Mutations in a nanobody modelled against ATPase P

A loop phenylalanine, surrounded by several nanobody side chains, was the most distinctive residue of the site on the target, ATPase P from Betaproteobacteria. All structures and binding outcomes here were computed, and none was tested by experiment.

Target sequence: MTVCEFGIIGMRDEQCLRTVTNAIQDLPGITHVEITLASGRATIEFGTFVSEADIRQAVEDAGFATE

Starting nanobody: QVQLVESGGGSVQAGGSLRLSCAASGNTFSIALLGWFRQAPGKEREGVAALKVGTRKAYYADSVKGRFTVSLDNAKNTVYLQMNSLKPEDTALYYCAAMLPELVPGGYAERAFGYWGQGTQVTVSA

Computed backbone of the complex, before any changes:
């Protein structure tokens, strides 16, 4: 079980948050997603099928930058 | 509702190859994700490779990238794991697993593989 944390730029409302959350949850082996809209902070728990880079790519593919 | 049967395990020397098969039967139209897991003696079970059925996108653990390939034969309802350049640390019991969508509230957030085969042993000698 691995945890990563990173920032997400450009989420303006609850719809943005839902879009990002869904994009991450569509990856295999994601066990927990916590994203705070106000701060843009994401905390993701995941297994061995994906890496932090894969998670960040899913967020960026959904239209939001990561940092 | 889904039965999974693995085959193709065996013993091989380091550098060799094996192809594992997982035949799925039952309500296979509902499978969203097919995965391969492995468990070595004294270690926790780990995900090795997964394939999203709808998009055919494959995902791999870093330890096997470039050496293992997962694929799906829709006509036979069979997922394969081609294992090349095998190393002694690949020795493990390999399991096929399937994830079906859950229709309960929060089901996607708690996605887990709900159907498992009995496993097939892979042993790689130095």

Numbering is sequential along each chain and follows no antibody scheme. Initially, nanobody F37, A50, Y59 and F113 packed against that phenylalanine, target F49. Nanobody L33 and Y59 met target P28, K52 engaged target D26, and G47 and A61 contacted target T48. Each candidate was made from the running best and compared with it; all mutations were in the nanobody.

(1) K52S, in CDR2, was predicted to weaken binding. The lysine had formed a salt bridge with target D26 and a hydrogen bond to its backbone, whereas the variant had no reliable pose. Serine is short and uncharged and probably could not replace that pairing, so K52 stayed.

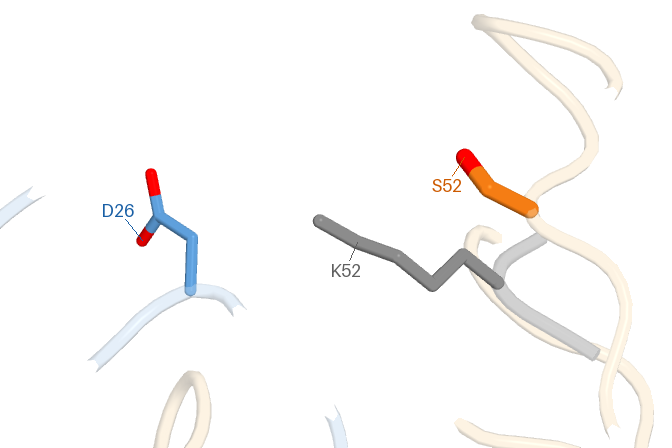
K52S beside target D26, with the old side chain gray, the new one orange and target residues blue. Each close-up shows one of several predicted models, with close polar atoms joined by dashes; the text follows the consensus of the predictions, so the two can differ.

(2) L103D, in CDR3, ranked better and became the running best. Neither leucine nor aspartate touched the target consistently, so the contacts did not explain the gain.

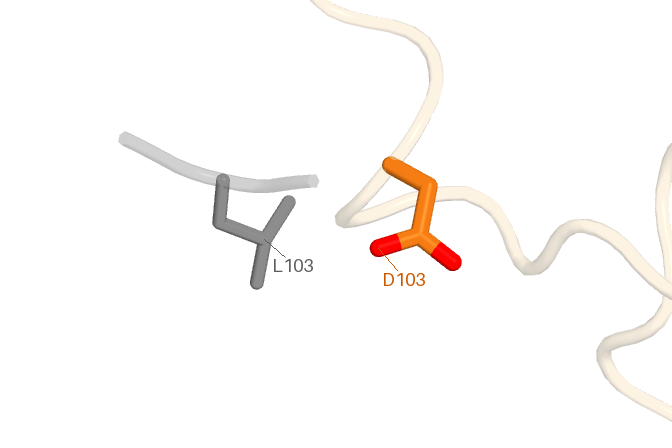
L103D, with the old binder laid onto the new pose and no target residue near enough to draw.

(3) With Y108L and A109V in CDR3, the modelled interface deteriorated sharply. Y108 had rested against target D26, L27 and P28 and shared a backbone hydrogen bond with G29, while A109 grazed target G29, I30 and T31. The variant could not be placed with confidence and was dropped. Loss of the ring or crowding by valine could have been responsible.

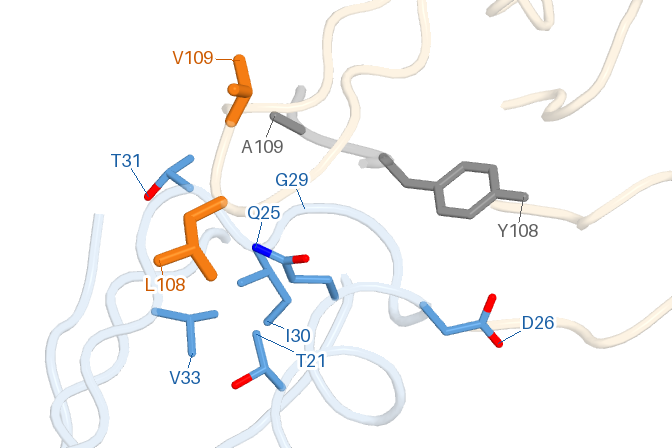
Y108L and A109V laid onto the earlier pose, near target Q25, D26, G29, I30 and T31.

(4) Y59R in CDR2 with E110M in CDR3 ranked far worse and was discarded. Y59 had covered target L27, P28 and V50, and E110 had lain against target F49; no dependable pose remained. Arginine seemed poorly suited to that nonpolar patch, although its effect was not isolated.

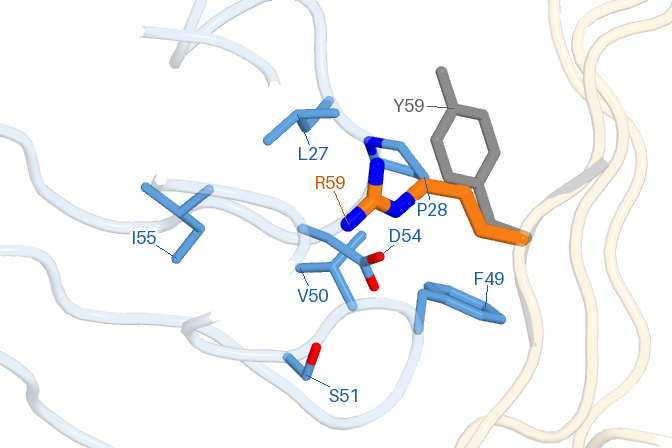
Y59R laid onto the earlier pose, near target L27, P28, F49 and V50.

(5) A58T, in CDR2, left predicted binding about the same and was not adopted. Unlike its neighbour Y59, this position made no steady contact with either side chain.

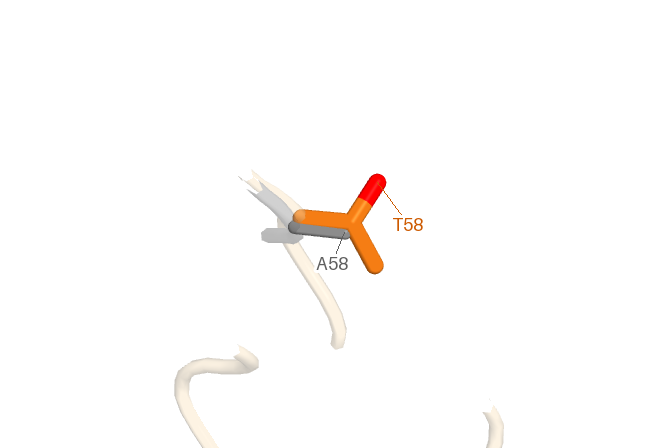
A58T, with no target residue close enough to show.

(6) Y108K was expected to reduce affinity and was not kept. The tyrosine's contacts with target D26 through G29 gave way to an uncertain pose. A flexible, charged chain presumably fitted this surface less well than a flat ring.

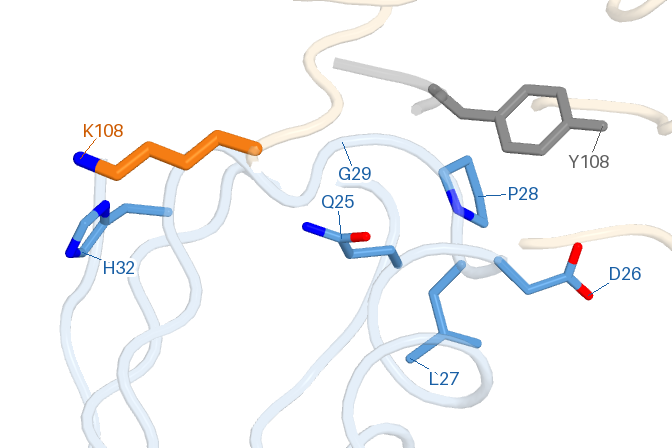
Y108K laid onto the earlier pose, near target Q25 through G29.

(7) Y108P also ranked worse, leaving the running best unchanged. Proline only brushed target T31, and both the packing and the hydrogen bond to target G29 were gone. It lacks an aromatic ring and a backbone NH, and it restricts loop shape, any of which may have mattered.

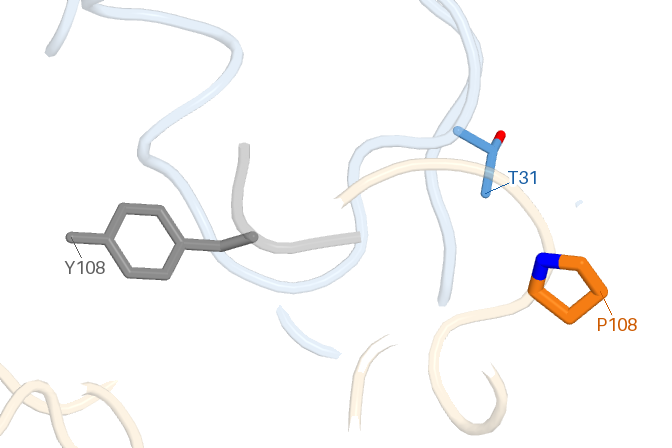
Y108P near target T31, with the old binder laid onto the new pose.

(8) Combined, Y108K and E110M ranked about level with the running best and were not carried forward. The pose shifted: K108 lay against target E34, and M110 left F49 to graze target T31 and H32. Nanobody K52 lost both bonds to target D26. In exchange, nanobody E102 made a backbone hydrogen bond to target Q25, and D103 formed a salt bridge with target R18 and a hydrogen bond to N22. These new bonds may have offset the losses, so the tie did not show that lysine could fill the tyrosine's original role.

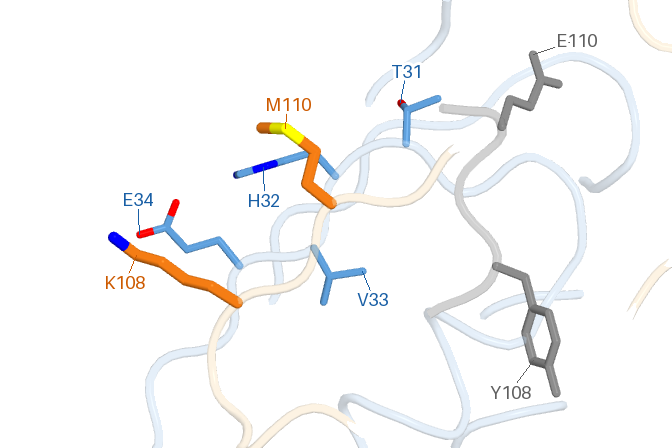
Y108K and E110M near target T31 through E34, with the old binder laid onto the new pose.

(9) The Y59H candidate was predicted to bind much more weakly and was rejected. Tyrosine had packed against target L27, P28 and V50, but histidine yielded no credible pose. This single mutation suggested that a smaller, more polar ring could not adequately cover the hydrophobic patch.

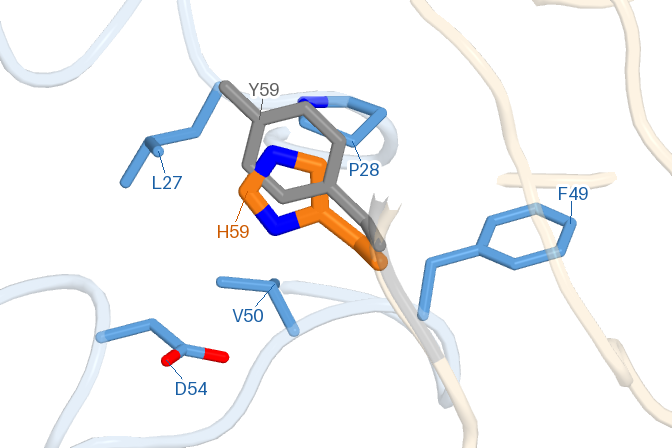
Y59H near target L27, P28, F49 and V50.

(10) E110Y caused the modelled interface to deteriorate, so glutamate was retained. The tyrosine settled against target T31 instead of F49. An extra aromatic ring thus brought no stacking with F49, perhaps because it did not fit the space the slimmer glutamate had occupied.

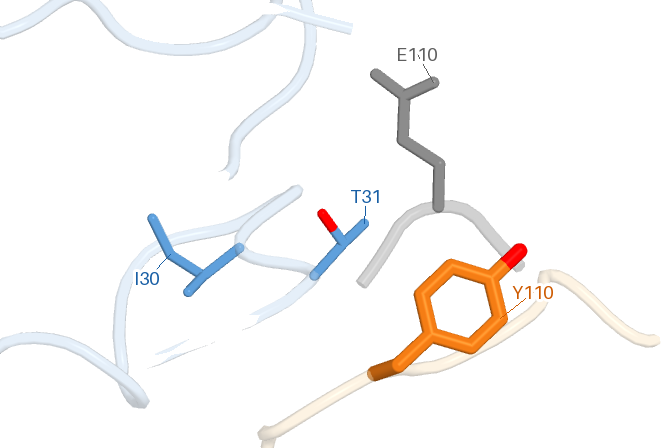
E110Y near target I30 and T31, with the old binder laid onto the new pose.

(11) Y59W with Y108N ranked far worse and was set aside. Both tyrosines had contacted target L27 and P28, and without them the pose was unresolved. Tryptophan may have been too bulky or asparagine too small and polar; the pair could not distinguish these explanations.

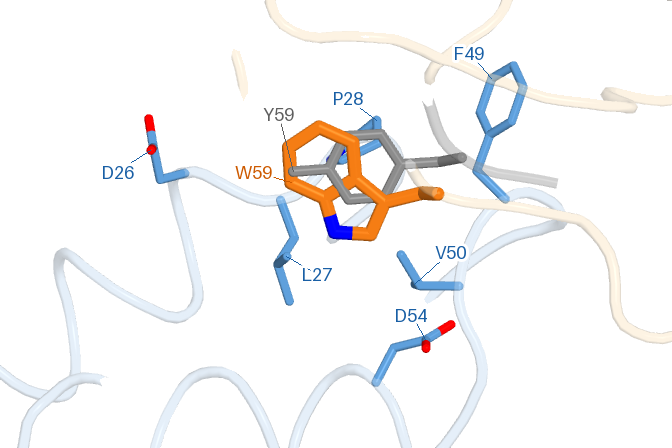
Y59W near target D26, L27, P28, F49 and V50.

(12) A large drop in predicted affinity followed K52P with A109S, and neither was kept. Proline could not reproduce the lysine's bonds to target D26, and serine added polarity where alanine had skimmed target G29 through T31. No convincing pose emerged. Losing lysine was a plausible cause, given candidate 1, but serine may have contributed.

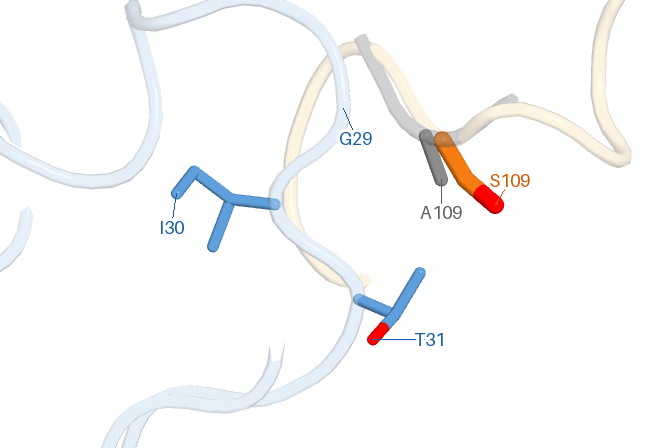
A109S near target G29, I30 and T31.

(13) Y108E with A109L was expected to reduce affinity greatly and was discarded. The variant lacked a trustworthy pose. Glutamate put a negative charge where the ring had met acidic target D26, and leucine added bulk near target G29 through T31; either might have disrupted the fit.

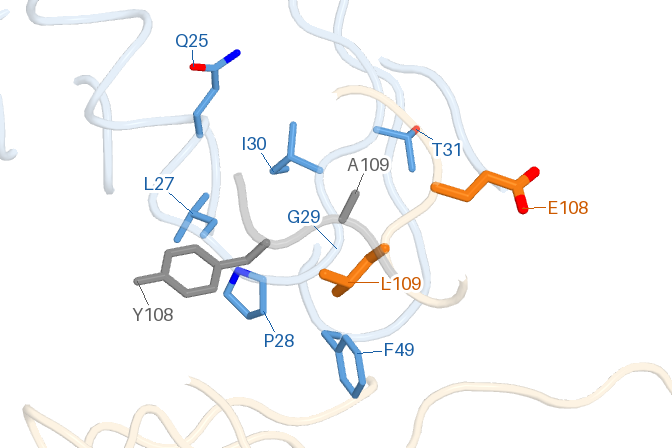
Y108E and A109L laid onto the earlier pose, near target Q25 and L27 through T31.

(14) K57R in CDR2 with D103N in CDR3 made no appreciable difference to the ranking, and the running best stood. Neither position had a lasting target contact before or after. Nanobody Y108 stopped packing on target P28, with no evident net cost.

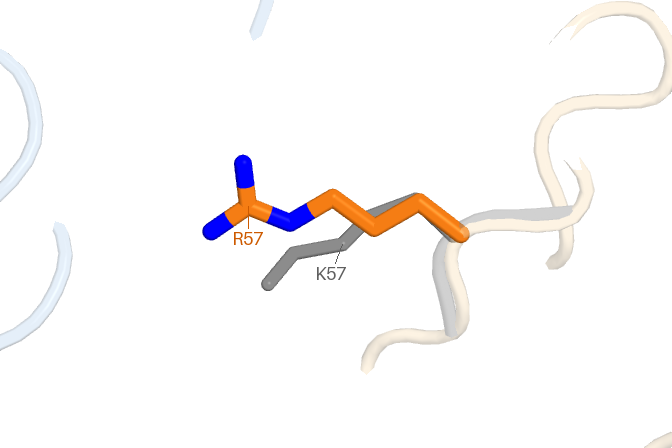
K57R, with no target residue within drawing range.

(15) R56G in CDR2 with P105I in CDR3 was predicted to bind much more tightly and became the running best. Neither position contacted the target steadily in either design, and nanobody Y108 again lost its packing on target P28. The contacts therefore offered no explanation. Introducing glycine and removing proline may have let the loops settle more favorably, but neither mutation was tried alone.

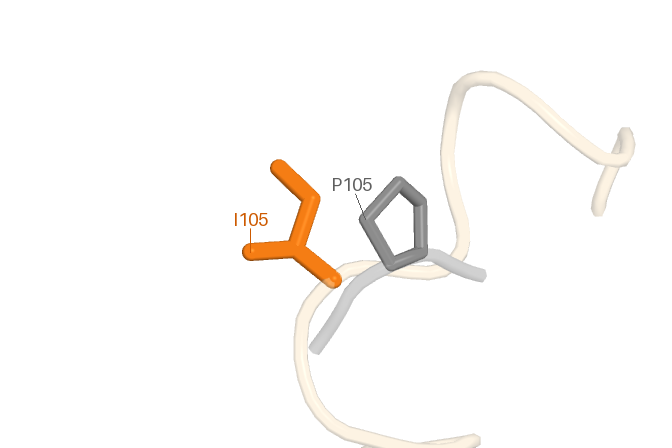
P105I, with no target residue close enough to draw.

(16) The modelled interface improved with P101R and G106D, both in CDR3, and the pair was carried forward. Position 101 remained without steady contact, and D106 touched target Q25 as lightly as glycine had. No new contact accounted for the gain, which could not be assigned to either mutation.

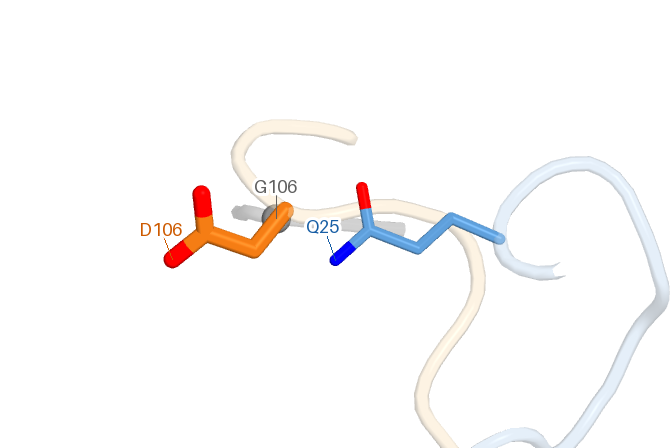
G106D beside target Q25.

(17) Y108H with F113V, both in CDR3, ranked far worse and was rejected. By this stage Y108 packed on target D26 and made backbone hydrogen bonds with Q25 and G29, while F113 packed on target F49. Shrinking both side chains left no reliable pose, plausibly because packing was weakened in two places at once.

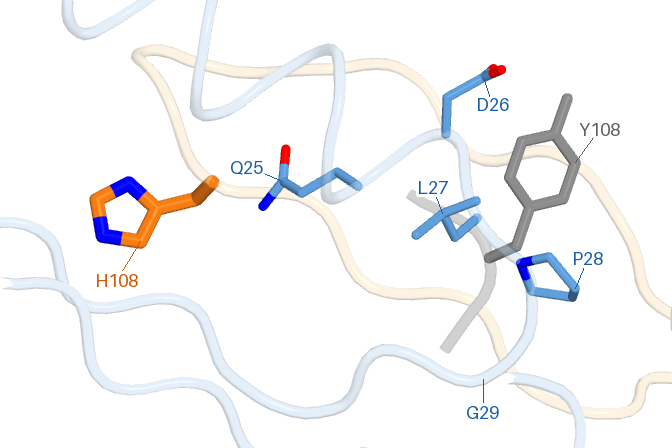
Y108H laid onto the earlier pose, near target Q25 through G29.

(18) R111Y and F113L, in CDR3, were together predicted to weaken binding severely and were not retained. Y111 packed against target I30 and T31 but lacked the arginine's hydrogen bond to the T31 backbone. L113 did not maintain the contact with target F49. The new packing apparently failed to compensate for one or both losses.

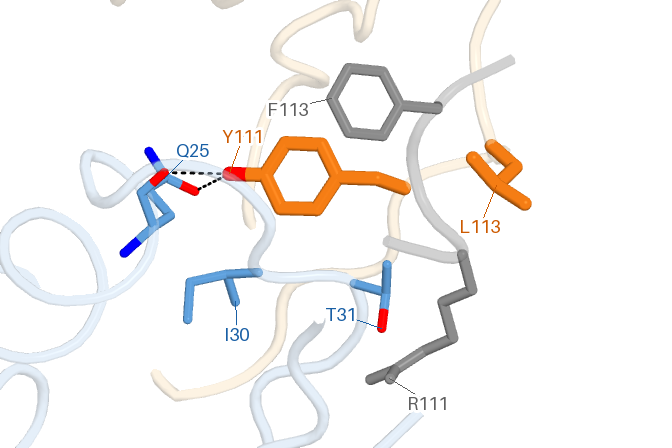
R111Y and F113L with target Q25, I30 and T31, the old binder laid onto the new pose.

(19) K52R in CDR2 with G107S in CDR3 ranked far worse and was dropped. Arginine preserved the salt bridge and hydrogen bond to target D26, though not the lysine's packing. Where glycine had grazed target Q25, serine packed against it and hydrogen-bonded to the I30 backbone; nanobody A109 also gained packing on target T31. These largely preserved or added contacts did not explain so large a decline.

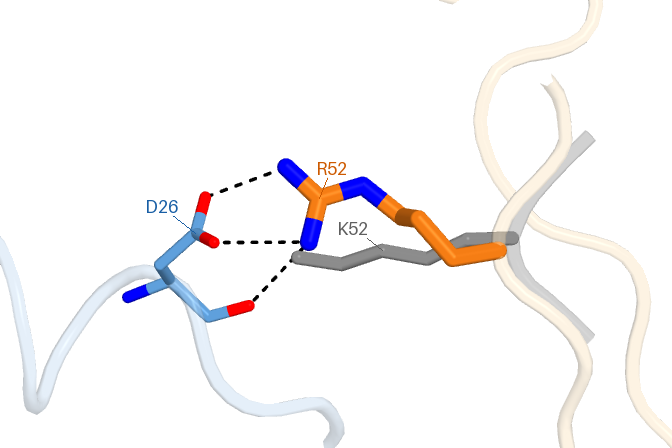
K52R beside target D26.

The best design was candidate 16, carrying R56G, P101R, L103D, P105I and G106D. It ranked far better than the starting nanobody, and its interface was predicted with confidence.

Final nanobody: QVQLVESGGGSVQAGGSLRLSCAASGNTFSIALLGWFRQAPGKEREGVAALKVGTGKAYYADSVKGRFTVSLDNAKNTVYLQMNSLKPEDTALYYCAAMLREDVIDGYAERAFGYWGQGTQVTVSA

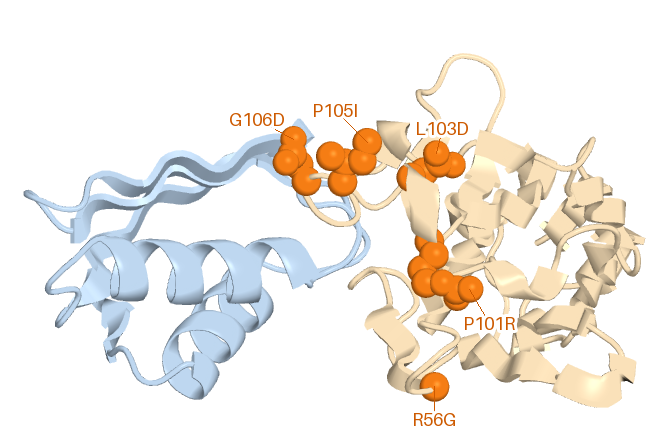
The final complex, with the target pale blue, the binder pale orange and side chains that differ from the start as orange spheres.

The predictions favored a binder that enclosed target F49 with F37, A50, E110 and F113 and covered target P28 with L33, A50 and Y59. Backbone hydrogen bonds ran from nanobody G47 to target T48, from Y60 to F49, and from Y108 to Q25 and G29. Single mutations supported lysine at 52 to pair with target D26, tyrosine at 59 for the nonpolar patch, tyrosine at 108 to lie against D26, and glutamate over tyrosine at 110. Phenylalanine at 113, arginine at 111 for the target T31 backbone, and small residues at 107 and 109 also appeared preferable, although these were changed only in pairs.

The modelling argued against shrinking the contacting aromatics, removing the charge at 52, or assuming that added contacts meant tighter predicted binding. Every gain came from CDR positions with little or no target contact, so the predictions favored preserving the contacting side chains and varying the loop residues around them.